Researcher: The binder covers a surface of helix and neighbouring strand on a hydrocarbon binding protein from Lacticaseibacillus.

The target sequence is: MANSYKDLLNLSATGPLFGQLMLRDLLLPDLLGQETESITYWAGRSLARRLPVVEDDLTELFARVGFGILTPATSKRHQRMYTLSGTTVETRIANFEAPDFRIEAGFLAQSLQQELGCVVEAHETVDRHKKTITLTAVIDEKTPQPKTESHISLAEL

The starting nanobody is: EVQLVESGGGLVQPGGSLRLSCAASGFNFEYKIMSWVRQAPGKGLEWIGRIDLNGDTAYNPSLKSLVTISRDNSKNTLYLQMNSLRAEDTATYYCARVPWYDEDNDEYNLLGMKYWGQGTTVTVSS

Structure prediction before any mutation:
Amino acid sequence: MANSYKDLLNLSATGPLFGQLMLRDLLLPDLLGQETESITYWAGRSLARRLPVVEDDLTELFARVGFGILTPATSKRHQRMYTLSGTTVETRIANFEAPDFRIEAGFLAQSLQQELGCVVEAHETVDRHKKTITLTAVIDEKTPQPKTESHISLAEL
Amino acid sequence: EVQLVESGGGLVQPGGSLRLSCAASGFNFEYKIMSWVRQAPGKGLEWIGRIDLNGDTAYNPSLKSLVTISRDNSKNTLYLQMNSLRAEDTATYYCARVPWYDEDNDEYNLLGMKYWGQGTTVTVSS
């Protein structure tokens, strides 16, 4: 634990990225313990309720908040898959054995759920060779949920 | 409002080259994945390719050797370079905010499709 914080100082990352790594990958798990993954998934869903954007705007929002570059991939009736990539993602994968991407998964799941009006859950899969994440959103069209009535327009910011 | 305006189409001889442009406004262009699509007379839509925020591209495998997509974020402009044009490339070409292609059904993911330009027509004829 203490040596993990010291090891962070040896990273080539500086500024905002260094702060994100310290908070997301060291401090937050240290504070939350065994419940980290469930809490961060829920936190991601809560954040999406406060930042309601349509799916078409998710790539922009992910880039602007520093989650990474979210690129849509294969889409089927009951699931949608996305690749999460970029420097932030690569650095986190390279420097941690099990970096937590549950905030991103929860954010994606809730964003789709409140747009589609049905249950959506998501999970992440790490590709350590490509240093990317696959986010898979699973859609249950038969279980209704509230839709958001208004979305943030990123074009107006 | 979101606007996409294609230009640069016209008549070109087989074997020729052409560069299409798409002027974008009303949204943060630099943060959007952009696509080119085309529709030949009497045919369905055909996805050409896309370009992401970093300039990384993905192409329809059947067109990959013939096309190059690029972007200039300082001018809010998307480009399509086409080379070695053939009569079968005669189509109306559209830029769009359509970030993916359904490989299983050879069609667009309609859930993300909201914005298209008017199109620019390319005719390849001797």
């Amino acid at each position: 634990m203490a040596n993990s914080y010291k090891d962070l100082l040896n990273l080539s990352a500086t500024g905002p990225l260094f702060g994100q790594l310290m908070l997301r990958d060291l401090l937050l798990p240290d504070l939350l313990g065994q419940e980290t993954e469930s809490i961060t998934y829920w936190a991601g869903r809560s954040l999406a309720r406060r930042l309601p954007v349509v799916e078409d705007d998710l790539t922009e929002l992910f880039a602007r908040v520093g989650f990474g570059i979210l690129t849509p991939a294969t889409s089927k009736r009951h699931q949608r898959m996305y690749t999460l990539s970029g420097t932030t993602v690569e650095t986190r994968i390279a420097n941690f054995e099990a970096p937590d991407f549950r905030i991103e998964a929860g954010f994606l799941a809730q964003s789709l759920q409140q747009e589609l009006g049905c249950v959506v859950e998501a999970h992440e899969t790490v590709d350590r060779h490509k240093k990317t994440i696959t986010l898979t959103a699973v859609i249950d069209e038969k279980t209704p949920q509230p839709k958001t009535e208004s979305h943030i327009s990123l074009a107006e910011l | 409002e979101v606007q996409l305006v294609e230009s640069g189409g016209g008549l070109v001889q087989p074997g020729g080259s052409l560069r299409l442009s798409c002027a974008a406004s009303g949204f943060n262009f630099e943060y959007k994945i952009m696509s080119w699509v085309r529709q030949a007379p009497g045919k369905g839509l055909e996805w050409i390719g896309r370009i992401d925020l970093n300039g990384d591209t993905a192409y329809n495998p059947s067109l990959k050797s013939l096309v190059t997509i690029s972007r200039d974020n300082s001018k809010n402009t998307l480009y399509l370079q086409m080379n070695s044009l053939r009569a079968e490339d005669t189509a109306t070409y559209y830029c769009a905010r359509v970030p993916w292609y359904d490989e299983d059904n050879d069609e667009y993911n309609l859930l993300g499709m909201k914005y298209w330009g008017q199109g620019t027509t390319v005719t390849v004829s001797s």

What does that surface offer?

Modeller: The target's helix presents acidic Asp56, Asp57 and Glu60, while its strand, from Ile69 to Lys76, offers nonpolar and polar groups. The structures, and every gain or loss of affinity discussed, are computed estimates rather than measurements.

Researcher: Take the binder mutations Ile33→Leu/Arg97→Tyr. What happens?

Modeller: Ile33 in CDR1 rests against target Thr59 and Thr71, and Arg97 in CDR3 forms a salt bridge with target Asp56. Predicted affinity decreases, so the start remains the running best. No reliable pose emerges. Tyrosine cannot keep the charge pair, though leucine's different shape may also matter.

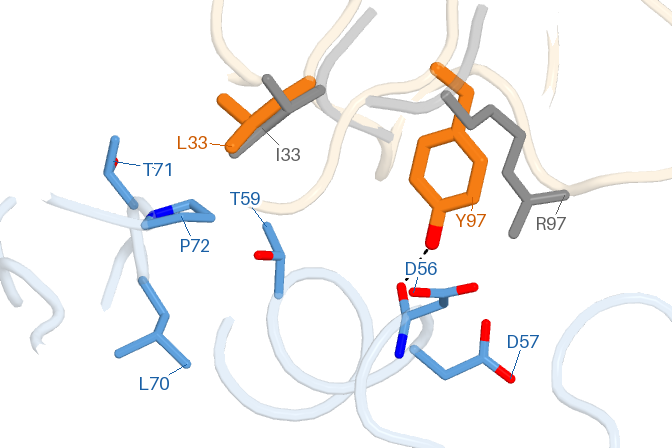
Ile33→Leu/Arg97→Tyr, with old side chains gray, new ones orange and target residues, including Asp56, Thr59 and Thr71, blue. In every panel, a dashed line is a polar contact in that particular model; the text follows the consensus of the predictions, so the two can differ.

Researcher: What about Phe27→Met/Tyr101→Phe?

Modeller: Phe27 in CDR1 grazes target Ala155, and Tyr101 in CDR3 has no consistent partner. The design ranks higher and becomes the running best. Met27 still only grazes, but Phe101 lies against target Thr74 and makes backbone-to-backbone hydrogen bonds with Ala73 and Ser75. Binder Trp100 gains target Thr74 and Arg80, while binder Lys32 loses its hydrogen bond to target Asp56. CDR3 may sit better along the strand, though neither mutation is isolated.

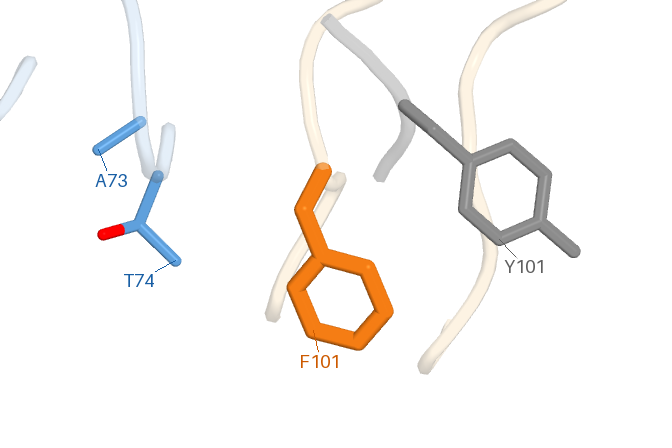
Tyr101→Phe beside target Ala73 and Thr74.

Researcher: How does Asn54→Ile/Asp104→Trp fare?

Modeller: Asn54 in CDR2 leans on target Ile69, and Asp104 in CDR3 skims target Ser75, Lys76 and Arg77. Predicted binding is weaker, and both are dropped. The pose is uncertain, but removing an acid near basic residues may be unfavourable.

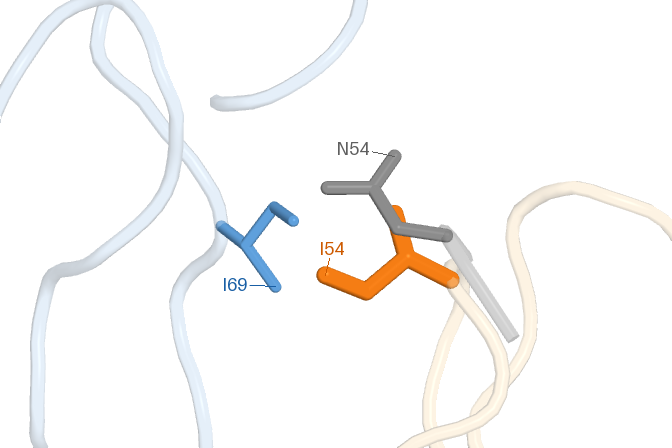
Asn54→Ile beside target Ile69.

Researcher: And Met27→Leu/Tyr31→Asn, both in CDR1?

Modeller: Met27 brushes target Ala155, while Tyr31 lies across target Glu60, Ala63 and Arg64. Predicted affinity is far lower than for the running best. There is no dependable model of the complex, but asparagine probably cannot cover the helix as a broad ring does.

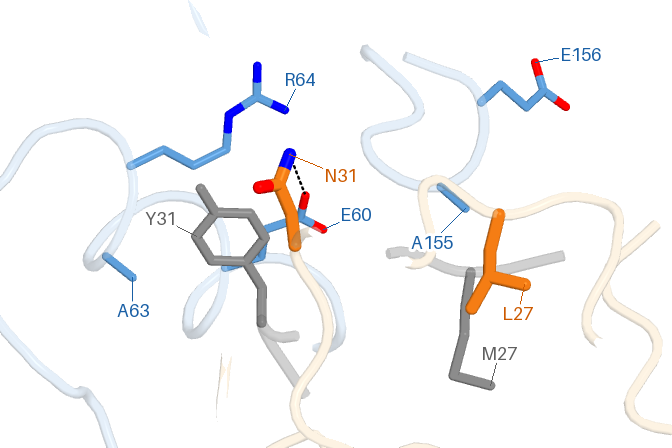
Met27→Leu/Tyr31→Asn with target Glu60, Ala63, Arg64 and Ala155.

Researcher: What does Asn28→Asp/Arg50→Lys do?

Modeller: Asn28 in CDR1 hydrogen-bonds to target Glu60 and the Leu154 backbone; Arg50 in CDR2 hardly reaches target Thr71. The pair is expected to reduce affinity greatly and is discarded. The placement is unresolved, but aspartate lacks the amide's hydrogen-bond donor and may repel target Glu60.

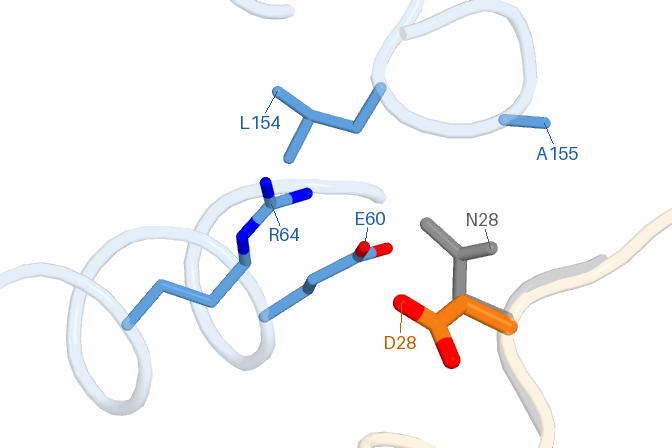
Asn28→Asp, overlaid on the earlier pose, with target Glu60 and Leu154.

Researcher: And Tyr31→Asp/Tyr115→Trp?

Modeller: Tyr31 covers the target helix, and Tyr115 in CDR3 lightly touches target Asp56. This ranks far lower than the running best, with no trustworthy pose. Trading the ring for a negative charge near target Glu60 is a plausible cause, although the tryptophan could contribute.

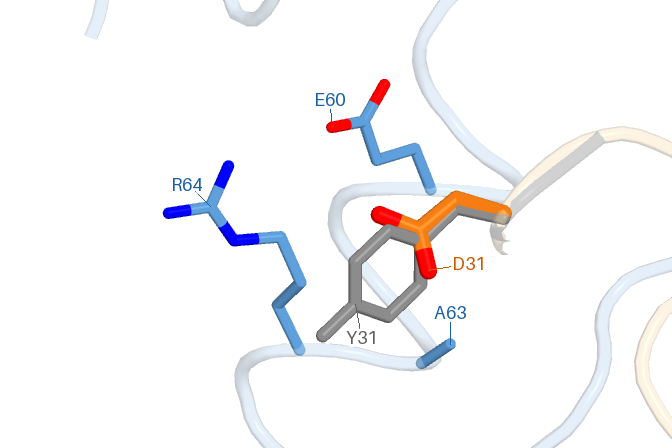
Tyr31→Asp, overlaid on the earlier pose, with target Glu60, Ala63 and Arg64.

Researcher: What comes of Asp52→Leu/Phe101→Tyr?

Modeller: Asp52 in CDR2 just reaches target Ile69; Phe101 pairs with the strand's backbone and contacts target Thr74. Predicted affinity increases, and both mutations enter the running best. Leu52 nestles against target Ile69 and Thr71. Tyr101 keeps the backbone bonds but not the packing on target Thr74. Leucine probably suits this largely nonpolar patch better than a carboxylate, which is costly to take out of water, but the restored tyrosine may share the credit.

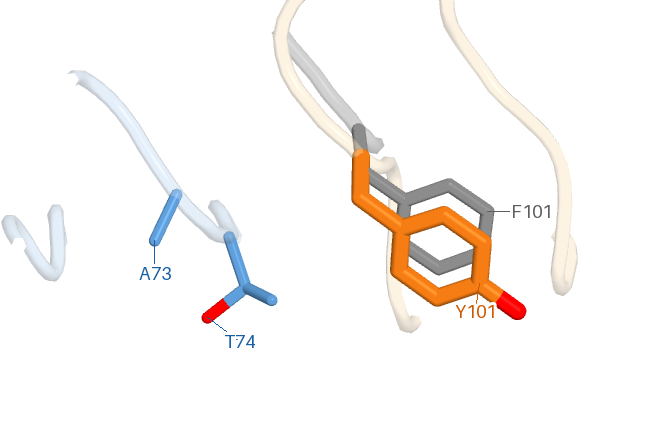
Phe101→Tyr beside target Ala73 and Thr74.

Researcher: How about Leu53→Ile/Lys114→Arg?

Modeller: Leu53 in CDR2 contacts target Thr59 and Ile69, and Lys114 in CDR3 grazes target Asp56. Predicted binding is stronger, making this the running best. Ile53 retains only target Ile69, while Arg114 settles against target Asp56. Arginine's broad, charged tip may suit that acidic spot, or isoleucine's branching may fit better; their effects cannot be separated.

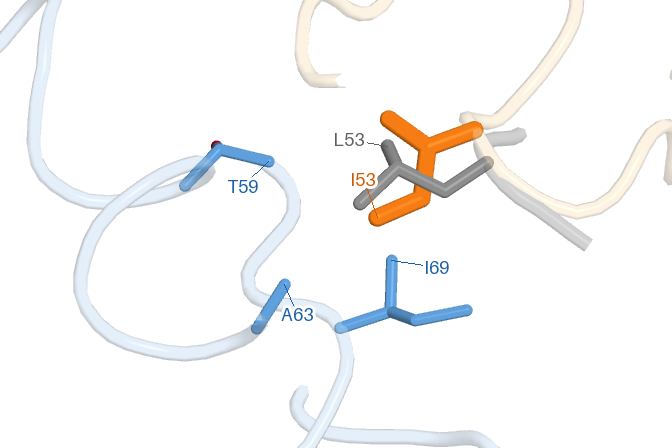
Leu53→Ile with target Thr59, Ala63 and Ile69.

Researcher: And Met27→Phe/Glu103→Asp?

Modeller: Met27 now has no lasting contact. Glu103 in CDR3 rests on target Thr74 and Lys76, pairs backbones with Ser75 and forms a salt bridge with Lys76. Predicted affinity decreases sharply, so neither is kept. Phe27 brushes target Ala155, and Asp103 holds only target Thr74. The pose shifts, rearranging CDR1 and separating binder Tyr31 from target Arg64. The shorter acid probably cannot reach the lysine.

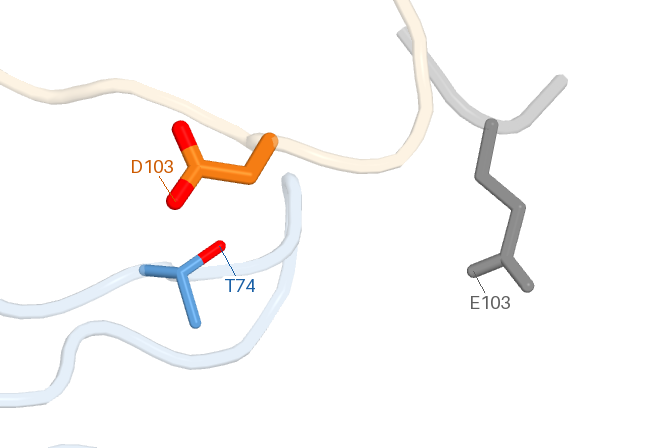
Glu103→Asp beside target Thr74, with the old binder overlaid on the new pose.

Researcher: What happens with Tyr101→Phe/Asp102→Leu?

Modeller: Tyr101 bonds to the backbone of target Ala73 and Ser75, and its neighbour Asp102 skims that serine. The design ranks far lower than the running best. Both new residues merely graze target Ser75. Binder Val98 loses target Pro72, and binder Trp100 gives up target Ala73 and Thr74 while gaining Glu55. The loop seems to loosen from the strand, perhaps because the aspartate supports its shape.

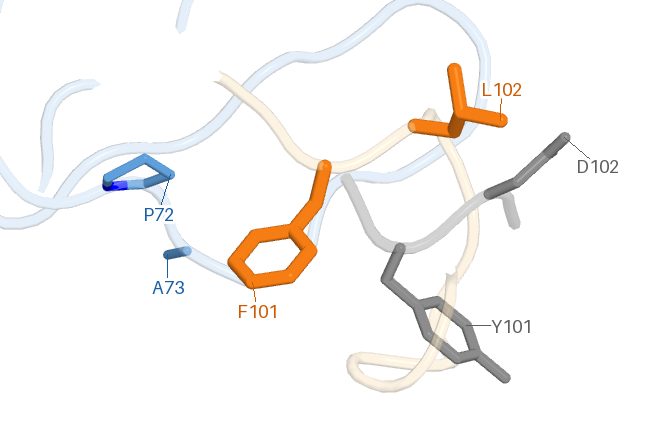
Tyr101→Phe/Asp102→Leu near target Pro72 and Ala73, with the old binder overlaid on the new pose.

Researcher: And Tyr101→Phe/Glu103→Asp?

Modeller: Both original residues pair with the strand's backbone, and Glu103 also bridges to target Lys76. Predicted binding is much weaker, and the running best stands. In a shifted pose, Phe101 lies along target Pro72 to Thr74 and keeps the Ser75 bond, but Asp103 holds only target Thr74. Binder Lys32 loses its salt bridge to target Glu60. Both designs with Asp103 lose the lysine contact, suggesting that length matters there.

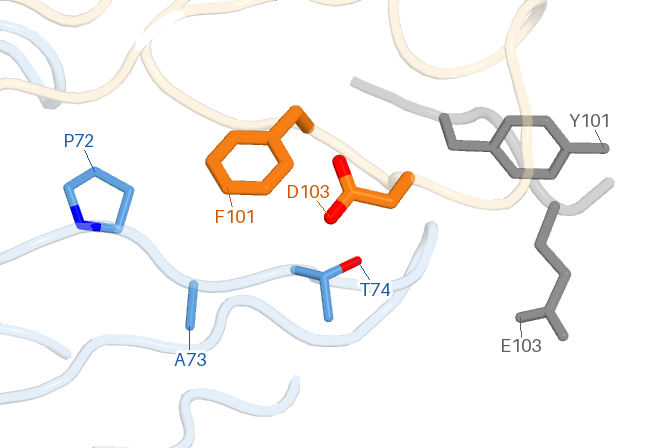
Tyr101→Phe/Glu103→Asp near target Pro72, Ala73 and Thr74, with the old binder overlaid on the new pose.

Researcher: How does Pro99→Lys/Tyr101→Phe compare?

Modeller: Pro99 in CDR3 has no stable target contact, while Tyr101 makes its backbone bonds. Predicted affinity is much lower, so the pair is set aside. Lys99 gains a salt bridge to target Asp56, but the binder moves and Phe101 bonds to target Pro72 instead. Binder Lys32 loses target Asp57, and binder Leu52 loses target Thr71. Proline's rigidity may be worth more than an added charge pair.

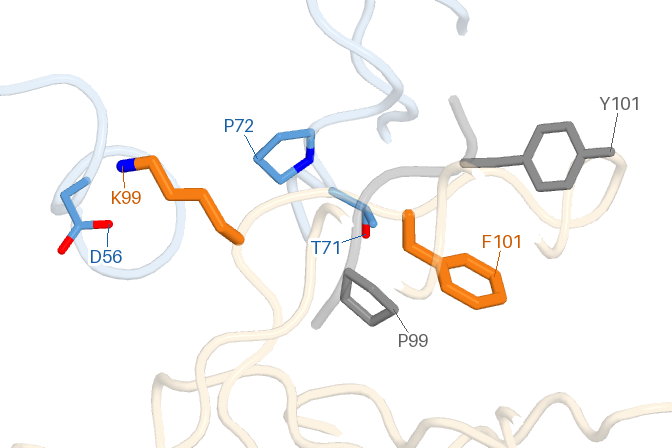
Pro99→Lys/Tyr101→Phe near target Asp56, Thr71 and Pro72, with the old binder overlaid on the new pose.

Researcher: What about Tyr101→Phe/Asp106→Glu?

Modeller: Tyr101 pairs with the strand, and Asp106 in CDR3 has no regular partner on the target. These mutations are expected to reduce affinity substantially and are not retained. With no reliable pose, contacts do not explain this. Phe101 also appears in an earlier gain, so its effect may depend on its surroundings.

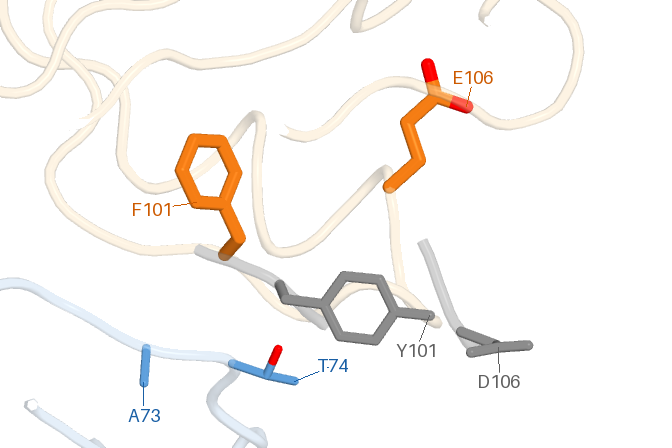
Tyr101→Phe/Asp106→Glu with target Ala73 and Thr74.

Researcher: And Arg97→Asn/Asp104→Tyr?

Modeller: Arg97 bridges to target Asp56, while Asp104 now rests on target Lys76 and hydrogen-bonds to the Arg77 backbone. Against the running best, predicted affinity decreases steeply. The pose is unsettled, but each mutation removes a charge that complements the nearby target surface, so either could be responsible.

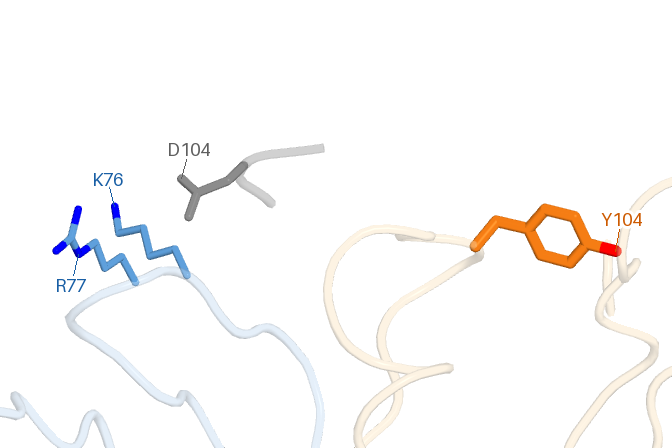
Asp104→Tyr, overlaid on the earlier pose, with target Lys76 and Arg77.

Researcher: What does Tyr31→His/Arg114→Lys do?

Modeller: Tyr31 spans target Glu60, Ala63 and Arg64, and Arg114 contacts target Asp56. The result ranks far lower than the running best and cannot be placed with confidence. Histidine's smaller, more polar ring may cover the helix poorly, and losing the arginine may add to the cost.

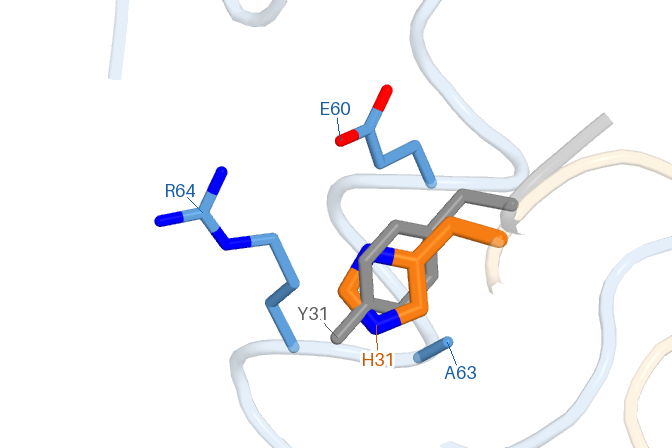
Tyr31→His with target Glu60, Ala63 and Arg64.

Researcher: And Ile53→Val/Asp104→Asn?

Modeller: Ile53 touches target Ile69, and Asp104 meets target Lys76 and Arg77. Predicted binding is far weaker, so neither carries forward. No dependable structure shows why, but valine offers less nonpolar surface, and asparagine keeps aspartate's size without its charge.

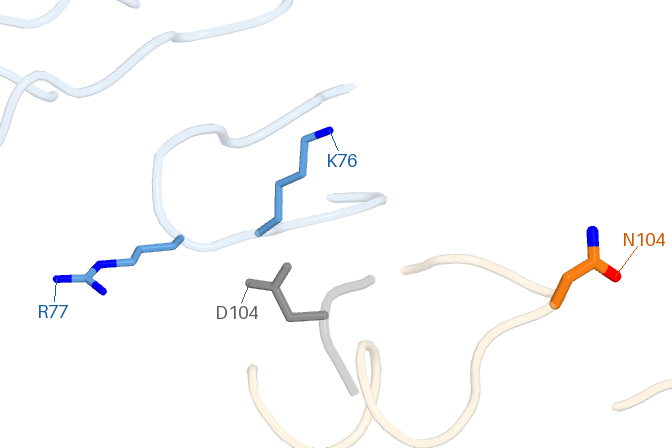
Asp104→Asn, overlaid on the earlier pose, with target Lys76 and Arg77.

Researcher: Which design is best overall?

Modeller: The one carrying Phe27→Met/Asp52→Leu/Leu53→Ile/Lys114→Arg, with binder position 101 back to tyrosine. It ranks far higher than the start, and its interface is confidently predicted.

Its sequence is: EVQLVESGGGLVQPGGSLRLSCAASGMNFEYKIMSWVRQAPGKGLEWIGRILINGDTAYNPSLKSLVTISRDNSKNTLYLQMNSLRAEDTATYYCARVPWYDEDNDEYNLLGMRYWGQGTTVTVSS

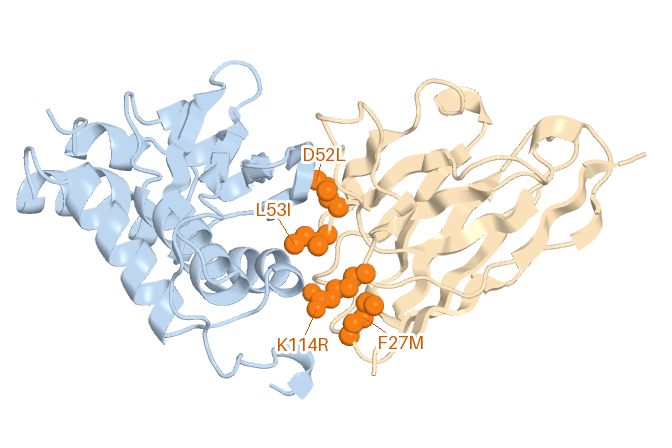
The whole final complex, with the target pale blue, the binder pale orange and side chains differing from the start as orange spheres.

Researcher: What does this target want from a binder?

Modeller: At the acidic helix, the predictions favor positive charges and hydrogen-bond donors: binder Arg97 and Arg114 at target Asp56, binder Lys32 at target Asp57 and Glu60, and binder Asn28 at target Glu60, with binder Tyr31's ring alongside. Around target Ile69 and Thr71, they favor branched nonpolar side chains at binder positions 33, 52 and 53.

Along the strand, they favor a CDR3 with bulky Trp100, backbone pairing through Tyr101 and Glu103, and the acids Glu103 and Asp104 near target Lys76. Because the mutations come in pairs, individual blame is tentative, but the predictions argue against shrinking binder Tyr31 or Glu103, placing acids beside target Glu60, neutralising binder Arg97 or Asp104, and assuming that CDR3 residues with little contact are free to change.